# Mutating a minibinder against a RelE/ParE family toxin

The target is a type II toxin-antitoxin system RelE/ParE family toxin from Eggerthellaceae.

Target sequence: METLIARRSVTYRPKAAYDIESAVVCVGQVLDSPQAAKRRYEQLQDALVSLADIPTLGKRFDDELLTHHGMRTYRVGQYRLFYAFTEEALTLWRVLYTRHDLDDYALMSLDD

Starting binder sequence: DDDEEEEEEVTKKIFAALPGLFEAIEELNKKGKSSGDAKKKALKFAKKYAKLMKENGEKSPRVEKLFKAIEKKKQ

Folding the sequences together gives this model.
Amino acid sequence: METLIARRSVTYRPKAAYDIESAVVCVGQVLDSPQAAKRRYEQLQDALVSLADIPTLGKRFDDELLTHHGMRTYRVGQYRLFYAFTEEALTLWRVLYTRHDLDDYALMSLDD
Amino acid sequence: DDDEEEEEEVTKKIFAALPGLFEAIEELNKKGKSSGDAKKKALKFAKKYAKLMKENGEKSPRVEKLFKAIEKKKQ
Repeated sequence: METLIARRSVTYRPKAAYDIESAVVCVGQVLDSPQAAKRRYEQLQDALVSLADIPTLGKRFDDELLTHHGMRTYRVGQYRLFYAFTEEALTLWRVLYTRHDLDDYALMSLDD
Repeated sequence: DDDEEEEEEVTKKIFAALPGLFEAIEELNKKGKSSGDAKKKALKFAKKYAKLMKENGEKSPRVEKLFKAIEKKKQ
């Protein structure tokens, strides 16, 4: 559950909210097993708390598919977080889930 | 409390709304209970989530599909 209060605040780009829905809400799966969706949500939250405390846990990621330098990536089960950080905040930019639902448009862009 | 409260608050509300939705659907899946109340609750959470996403400038296509699927369930 919650193991620690993150030192940095966690913020989310608008696209990350869309990504989390895509990673966590698969309509058929949620209807059949909402507990599985809840577990994926909890894994994601736990990872974000850990990264907010120790953001260098993720690997550097040069941006071929994301428009920002200084991004890091961190794997959580079946998905990968793309984030940046400052002393005060961890900013989640994208979440890519490699299950079938996400591959269609997962890395479309951070663009804009 | 000034002009500075922003999208940050909305996105946190978006994440926080998902567990309640999942719990409401879990309740809806328990046959033998009054599904009218459970259905109404699940629709309320799905609508709230979609509204928050819209305020965040994003679409919520999966939750909107989920809303429609719940709406079609017989009571």

Every structure here, and every gain, loss or tie, is computed rather than measured.

1. R62T, in binder helix 3, is predicted to bind worse than its parent, the starting design. Arginine lies against target E21, S22 and V25, with its backbone hydrogen-bonded to E21. Threonine loses that bond and the S22 contact, suggesting that reach matters here.

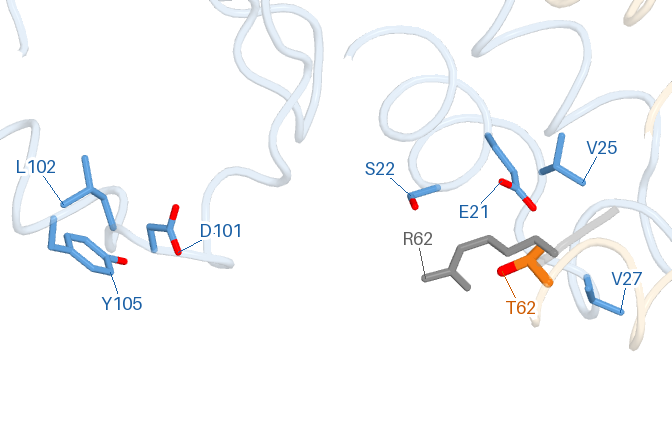
R62T near target E21, S22 and V25, with the old side chain gray, the new one orange and target residues blue. Only one of the repeated predictions is pictured each time, with dashes for its possible hydrogen bonds; the text goes by what most predictions agree on, which may be fewer bonds.

2. I25L, in helix 1, underperforms in silico. Both isomers touch target V30 and P34, so the cost may be indirect: binder F22 trades target V25 for Y41, and binder R62 loses its backbone hydrogen bond to target E21.

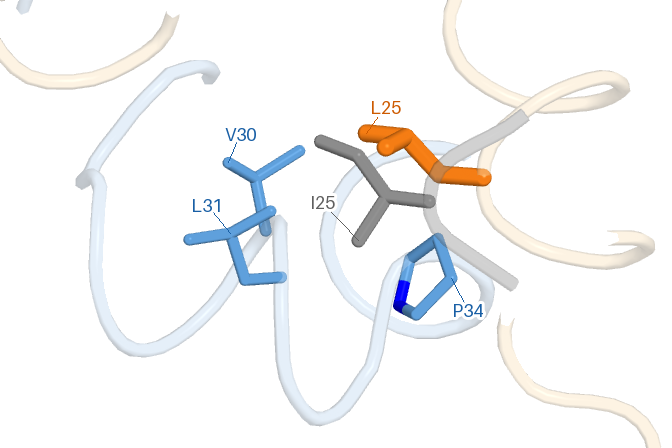
I25L beside target V30, L31 and P34.

3. E4I+F15V+I25L, all in helix 1, leaves computed binding about level, and the parent stays. Binder I4 grazes target R13, V15 adds packing against target A17 and Y41, and L25 keeps isoleucine's partners. Since I25L alone is unfavorable, one or both of the other mutations may compensate.

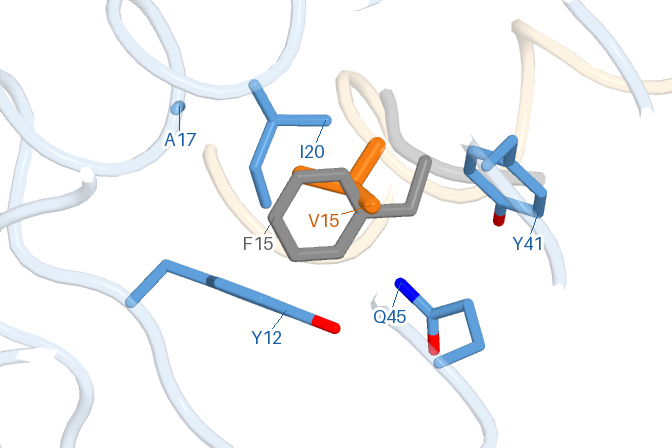
F15V among target Y12, A17, I20 and Y41.

4. E23D, in helix 1, outperforms the parent in silico and is carried forward. The shorter aspartate keeps the salt bridge to target K38, packs against that lysine and adds a hydrogen bond to target Q35. Its carboxylate seems better placed to serve both partners.

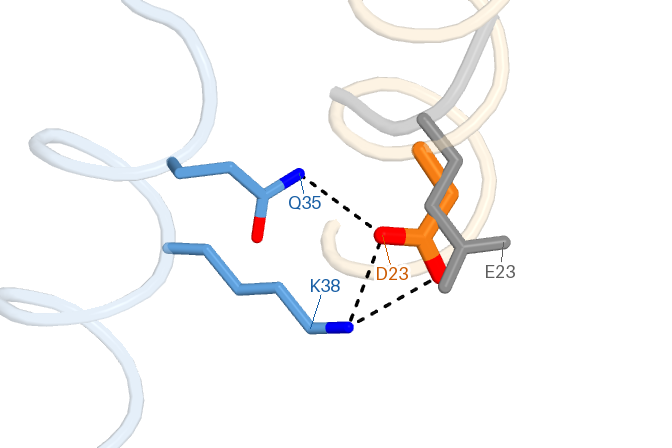
E23D with target Q35 and K38.

5. With K59I, in the loop before helix 3, computed binding goes down sharply. Lysine only brushes target Y18 and E21, and isoleucine has no lasting contact. Elsewhere, binder F22 loses target V25 and binder M53 loses target A17, so the loop may influence how the helices sit.

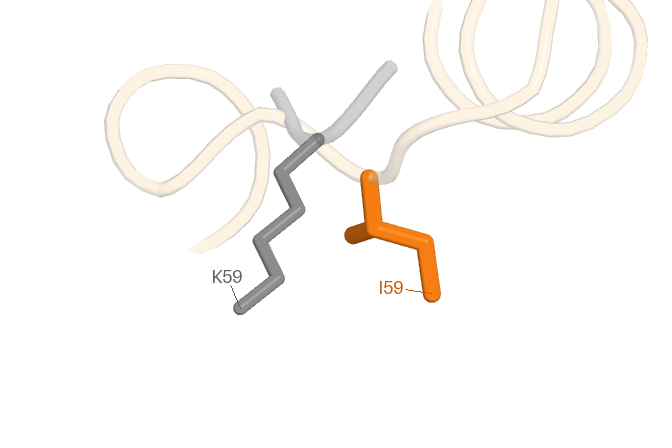
K59I, with the old binder laid onto the new pose and no target residue close enough to draw.

6. K59F is far inferior by the score. Phenylalanine also finds no steady partner, and the same binder F22 and M53 contacts disappear. Both hydrophobic replacements remove a positive charge near target E21, which may matter more than lysine's sparse contacts suggest.

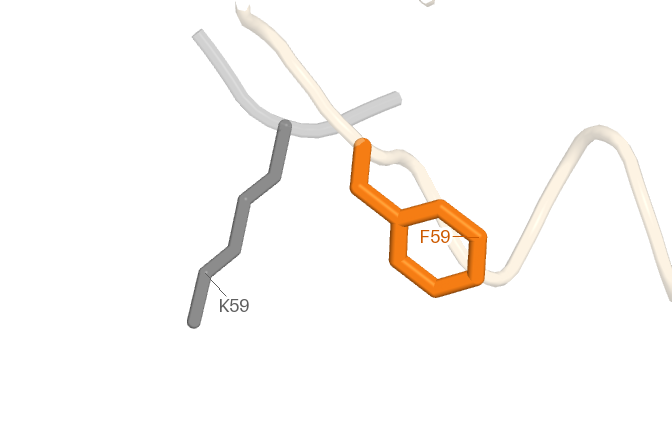
K59F, with no target residue near enough to show.

7. K12E+Y49K+E58D is expected to be a much weaker binder. It has no reliable placement on the target, so its contacts are unknown. In the parent, Y49 of helix 2 hydrogen-bonds to target E21, loop residue E58 rests on target P14, K15 and Y18, and binder K12 is peripheral. Losing the tyrosine could be costly, but its effect is not isolated.

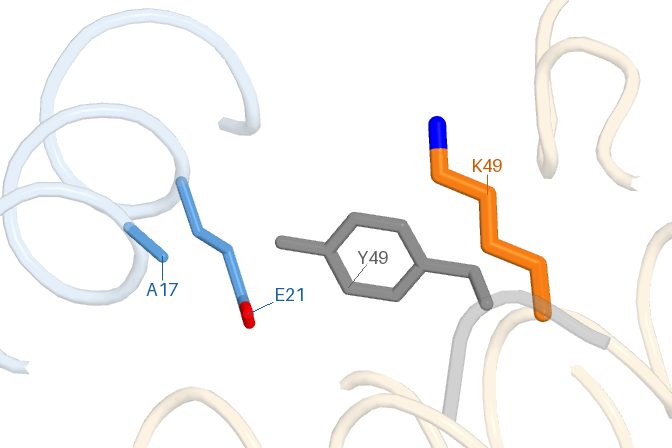
Y49K overlaid on the earlier pose, near target A17 and E21.

8. L18M, in helix 1, underperforms badly in silico. Leucine sits against target Y41, whereas the methionine candidate cannot be positioned with confidence. A branched side chain may suit this ring better than a flexible one, though that hardly explains so large a drop.

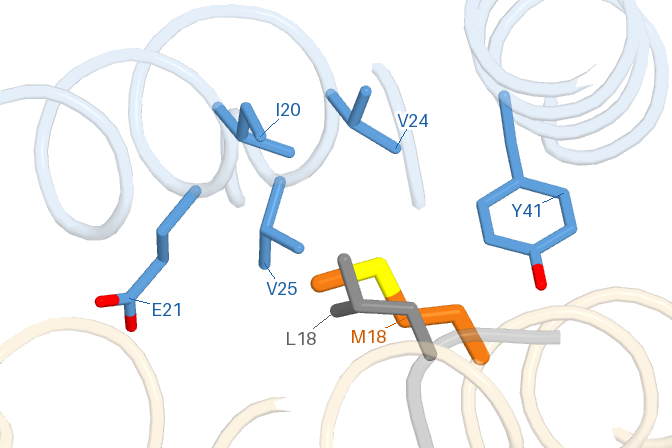
L18M near target I20, E21, V24, V25 and Y41.

9. F15V, now alone, is predicted to bind better and joins E23D in the parent. Valine keeps the packing against target Y12, I20 and Y41, and its backbone gains a hydrogen bond to Y41. Phenylalanine makes that bond in the starting design too, so the smaller side chain may simply let helix 1 settle more comfortably.

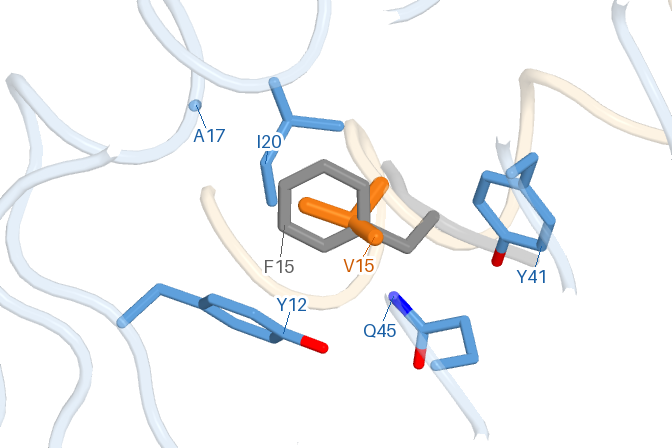
F15V with target Y12, A17, I20, Y41 and Q45.

10. Computed binding falls steeply with T11V+L66Y+I70L. No dependable complex emerges. The parent's T11 hydrogen-bonds to the backbone of target Y12, its L66 covers target V27, V30 and L31, and its I70 skims L31. Tyrosine may be too bulky for that aliphatic patch, but any of the mutations could contribute.

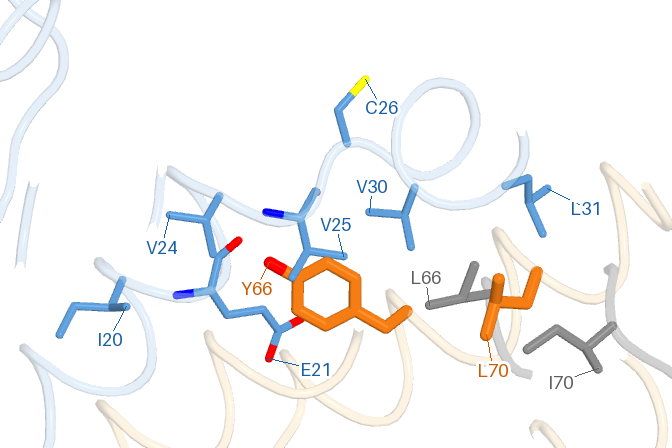
L66Y+I70L overlaid on the earlier pose, near target V24, V25, V30 and L31.

11. P19Y+I25P+N56Y is predicted to bind far worse. Binder P19 and I25 originally meet target Y41 and P34 respectively, and binder N56 hydrogen-bonds to the backbone of target P14. The new arrangement is uncertain. Proline lacks a backbone amide hydrogen and could disrupt helix 1 at position 25, although the tyrosines may share the blame.

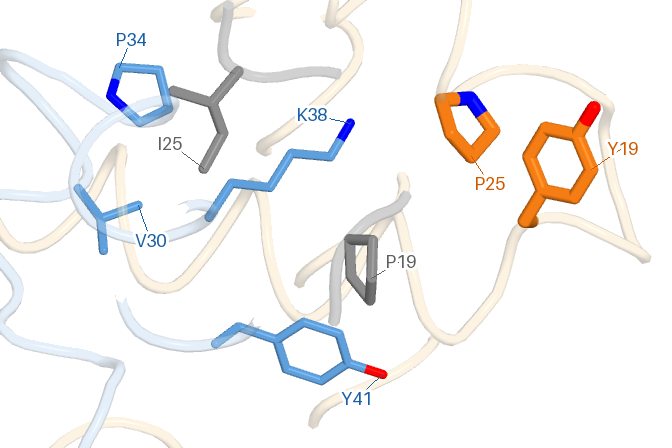
P19Y+I25P overlaid on the earlier pose, beside target V30, P34, K38 and Y41.

12. N29H, late in helix 1, is greatly inferior by the score. Asparagine hydrogen-bonds to the backbone of target L31, while histidine instead leans on target D32. The ring apparently cannot reproduce the small amide's bonding geometry.

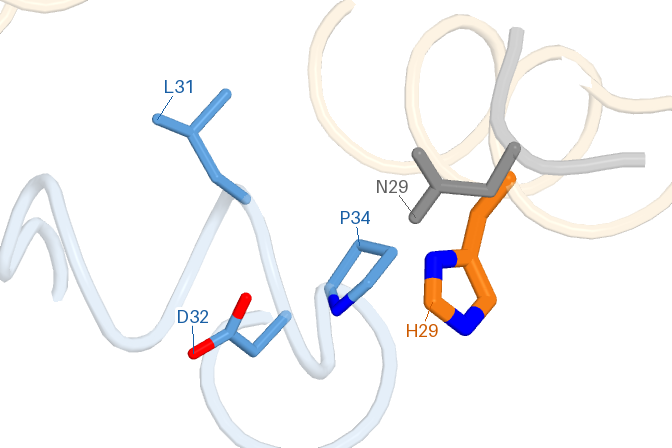
N29H near target L31, D32 and P34.

13. F22L, in helix 1, sends computed binding far down. Phenylalanine spans target V24, V25, V30, P34, A37 and K38, but leucine retains only V24, A37 and K38. This broad, mostly nonpolar surface seems to need the ring's area as well as its hydrophobicity.

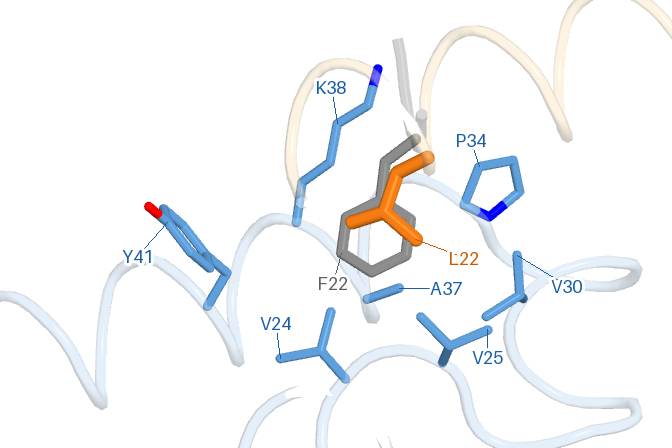
F22L among target V24, V25, V30, P34, A37 and K38.

14. E26I, a helical turn further along, is expected to be a much weaker binder. Both side chains contact target P34 and Q35, so the local contacts do not explain the result. Binder F22 loses target P34 and binder N56 loses its bond to target P14, hinting at a wider shift.

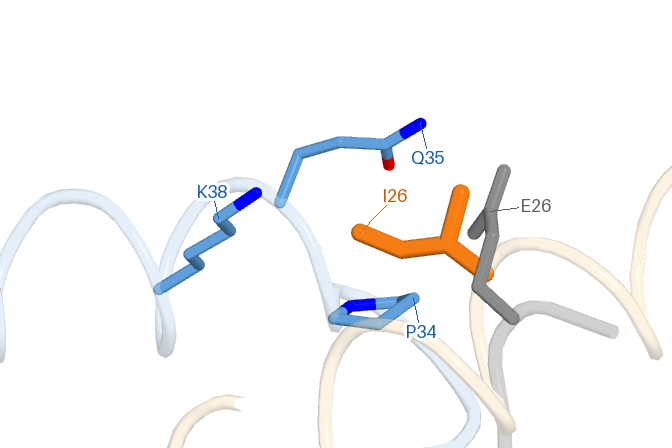
E26I beside target P34, Q35 and K38.

15. T11A+K33F+V63I is superior by the score and becomes the parent. Binder A11 packs against target Y12 in place of threonine's hydrogen bond, and loop residue F33 lightly meets target L31. In helix 3, I63 stays on target E21 and V25 but loses a backbone hydrogen bond. Binder E7 gains a salt bridge to target R13, and binder E8 a hydrogen bond to target T11. These gains may outweigh the losses, but no single mutation can take the credit.

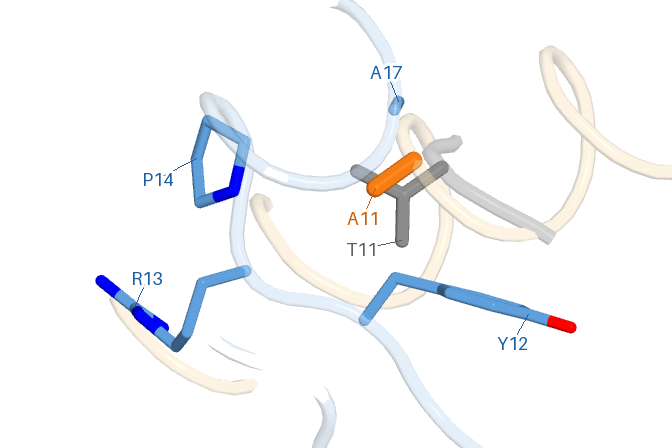
T11A near target Y12, R13, P14 and A17.

16. N29H, made on this new parent, underperforms heavily in silico. It again removes the asparagine bonded to the backbone of target L31, and this time no trustworthy pose results. A penalty in both backgrounds strengthens the case for that bond.

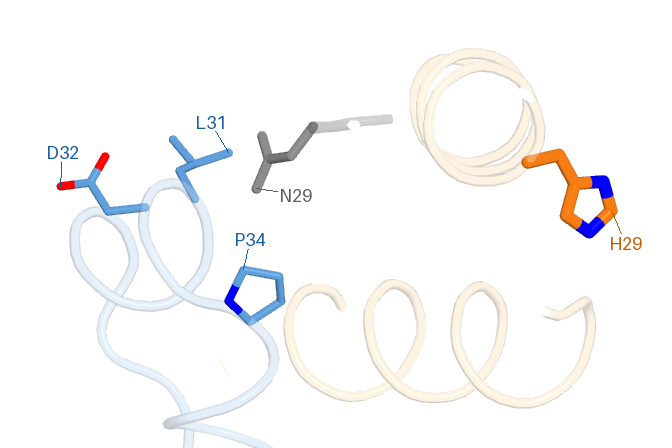
N29H overlaid on the earlier pose, with target L31, D32 and P34.

17. E4T+F22P+E58N is predicted to bind much worse. The binder adopts a different pose, with P22 against target Y97, away from phenylalanine's patch. Binder E4 and E58 surrender their salt bridges to target R13 and K15, though N58 hydrogen-bonds to target Y18. Replacing the ring with a helix-breaking proline is a plausible cause, but the lost charges may also count.

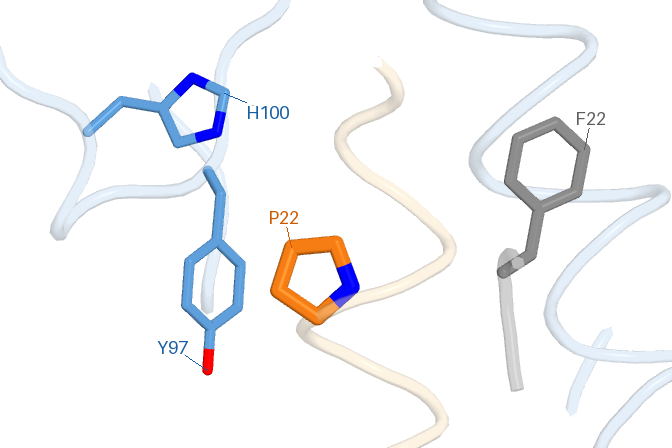
F22P near target Y97 and H100, with the old binder laid onto the new pose.

18. With M53F, in helix 2, computed binding goes down. Phenylalanine keeps methionine's contacts with target Y18 and E21, but binder Y49 loses its hydrogen bond to target E21 and binder N56 leaves target P14. The rigid ring may displace these neighbors.

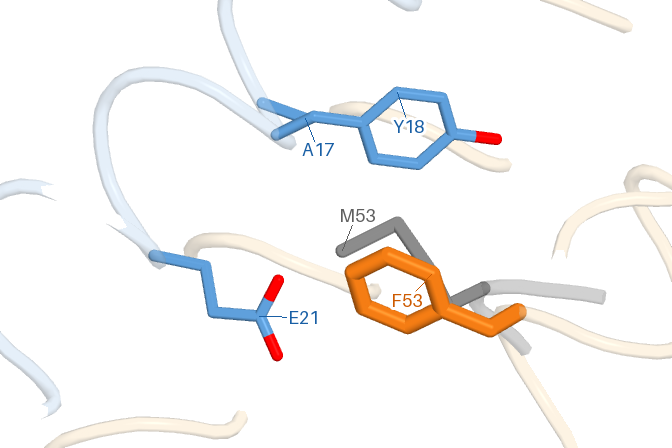
M53F beside target A17, Y18 and E21.

The best design is candidate 15, which carries T11A+F15V+E23D+K33F+V63I. It is predicted to bind far better than the start, with a confidently modelled interface.

Final binder sequence: DDDEEEEEEVAKKIVAALPGLFDAIEELNKKGFSSGDAKKKALKFAKKYAKLMKENGEKSPRIEKLFKAIEKKKQ

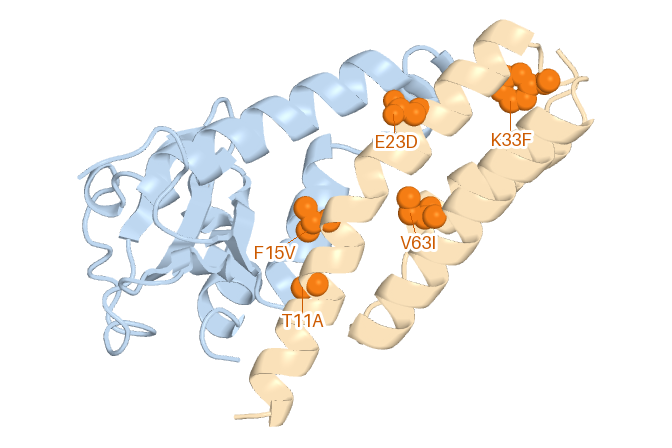
The whole final complex, with the target pale blue, the binder pale orange and side chains that differ from the start as orange spheres.

The predictions favor a binder whose helix 1 lays closely fitted nonpolar side chains along the target. That means valine at binder position 15 against target Y12, I20 and Y41, leucine at 18 against target Y41, phenylalanine at 22 across the patch around target V24 and A37, and isoleucine at 25 against target P34. From helix 3, L66 covers target V27, V30 and L31. Binder A11, F33 and I63 are supported only as a set.

Around this core, the models favor polar groups of suitable length: aspartate at binder position 23 for target K38, asparagine at 29 for the backbone of target L31, and arginine at 62 for target E21 and S22. The best design also hydrogen-bonds to target E21 through binder Y49 and offers glutamates to target R13 and K15, though these positions are never varied alone.

The predictions disfavor shrinking binder F22 or R62, putting rings in place of N29 or M53, and making E26 or K59 hydrophobic. New prolines in helix 1 are suspect, though seen only in combinations. Even mild swaps such as L18M and I25L lower computed binding, so shape appears to matter alongside chemical class.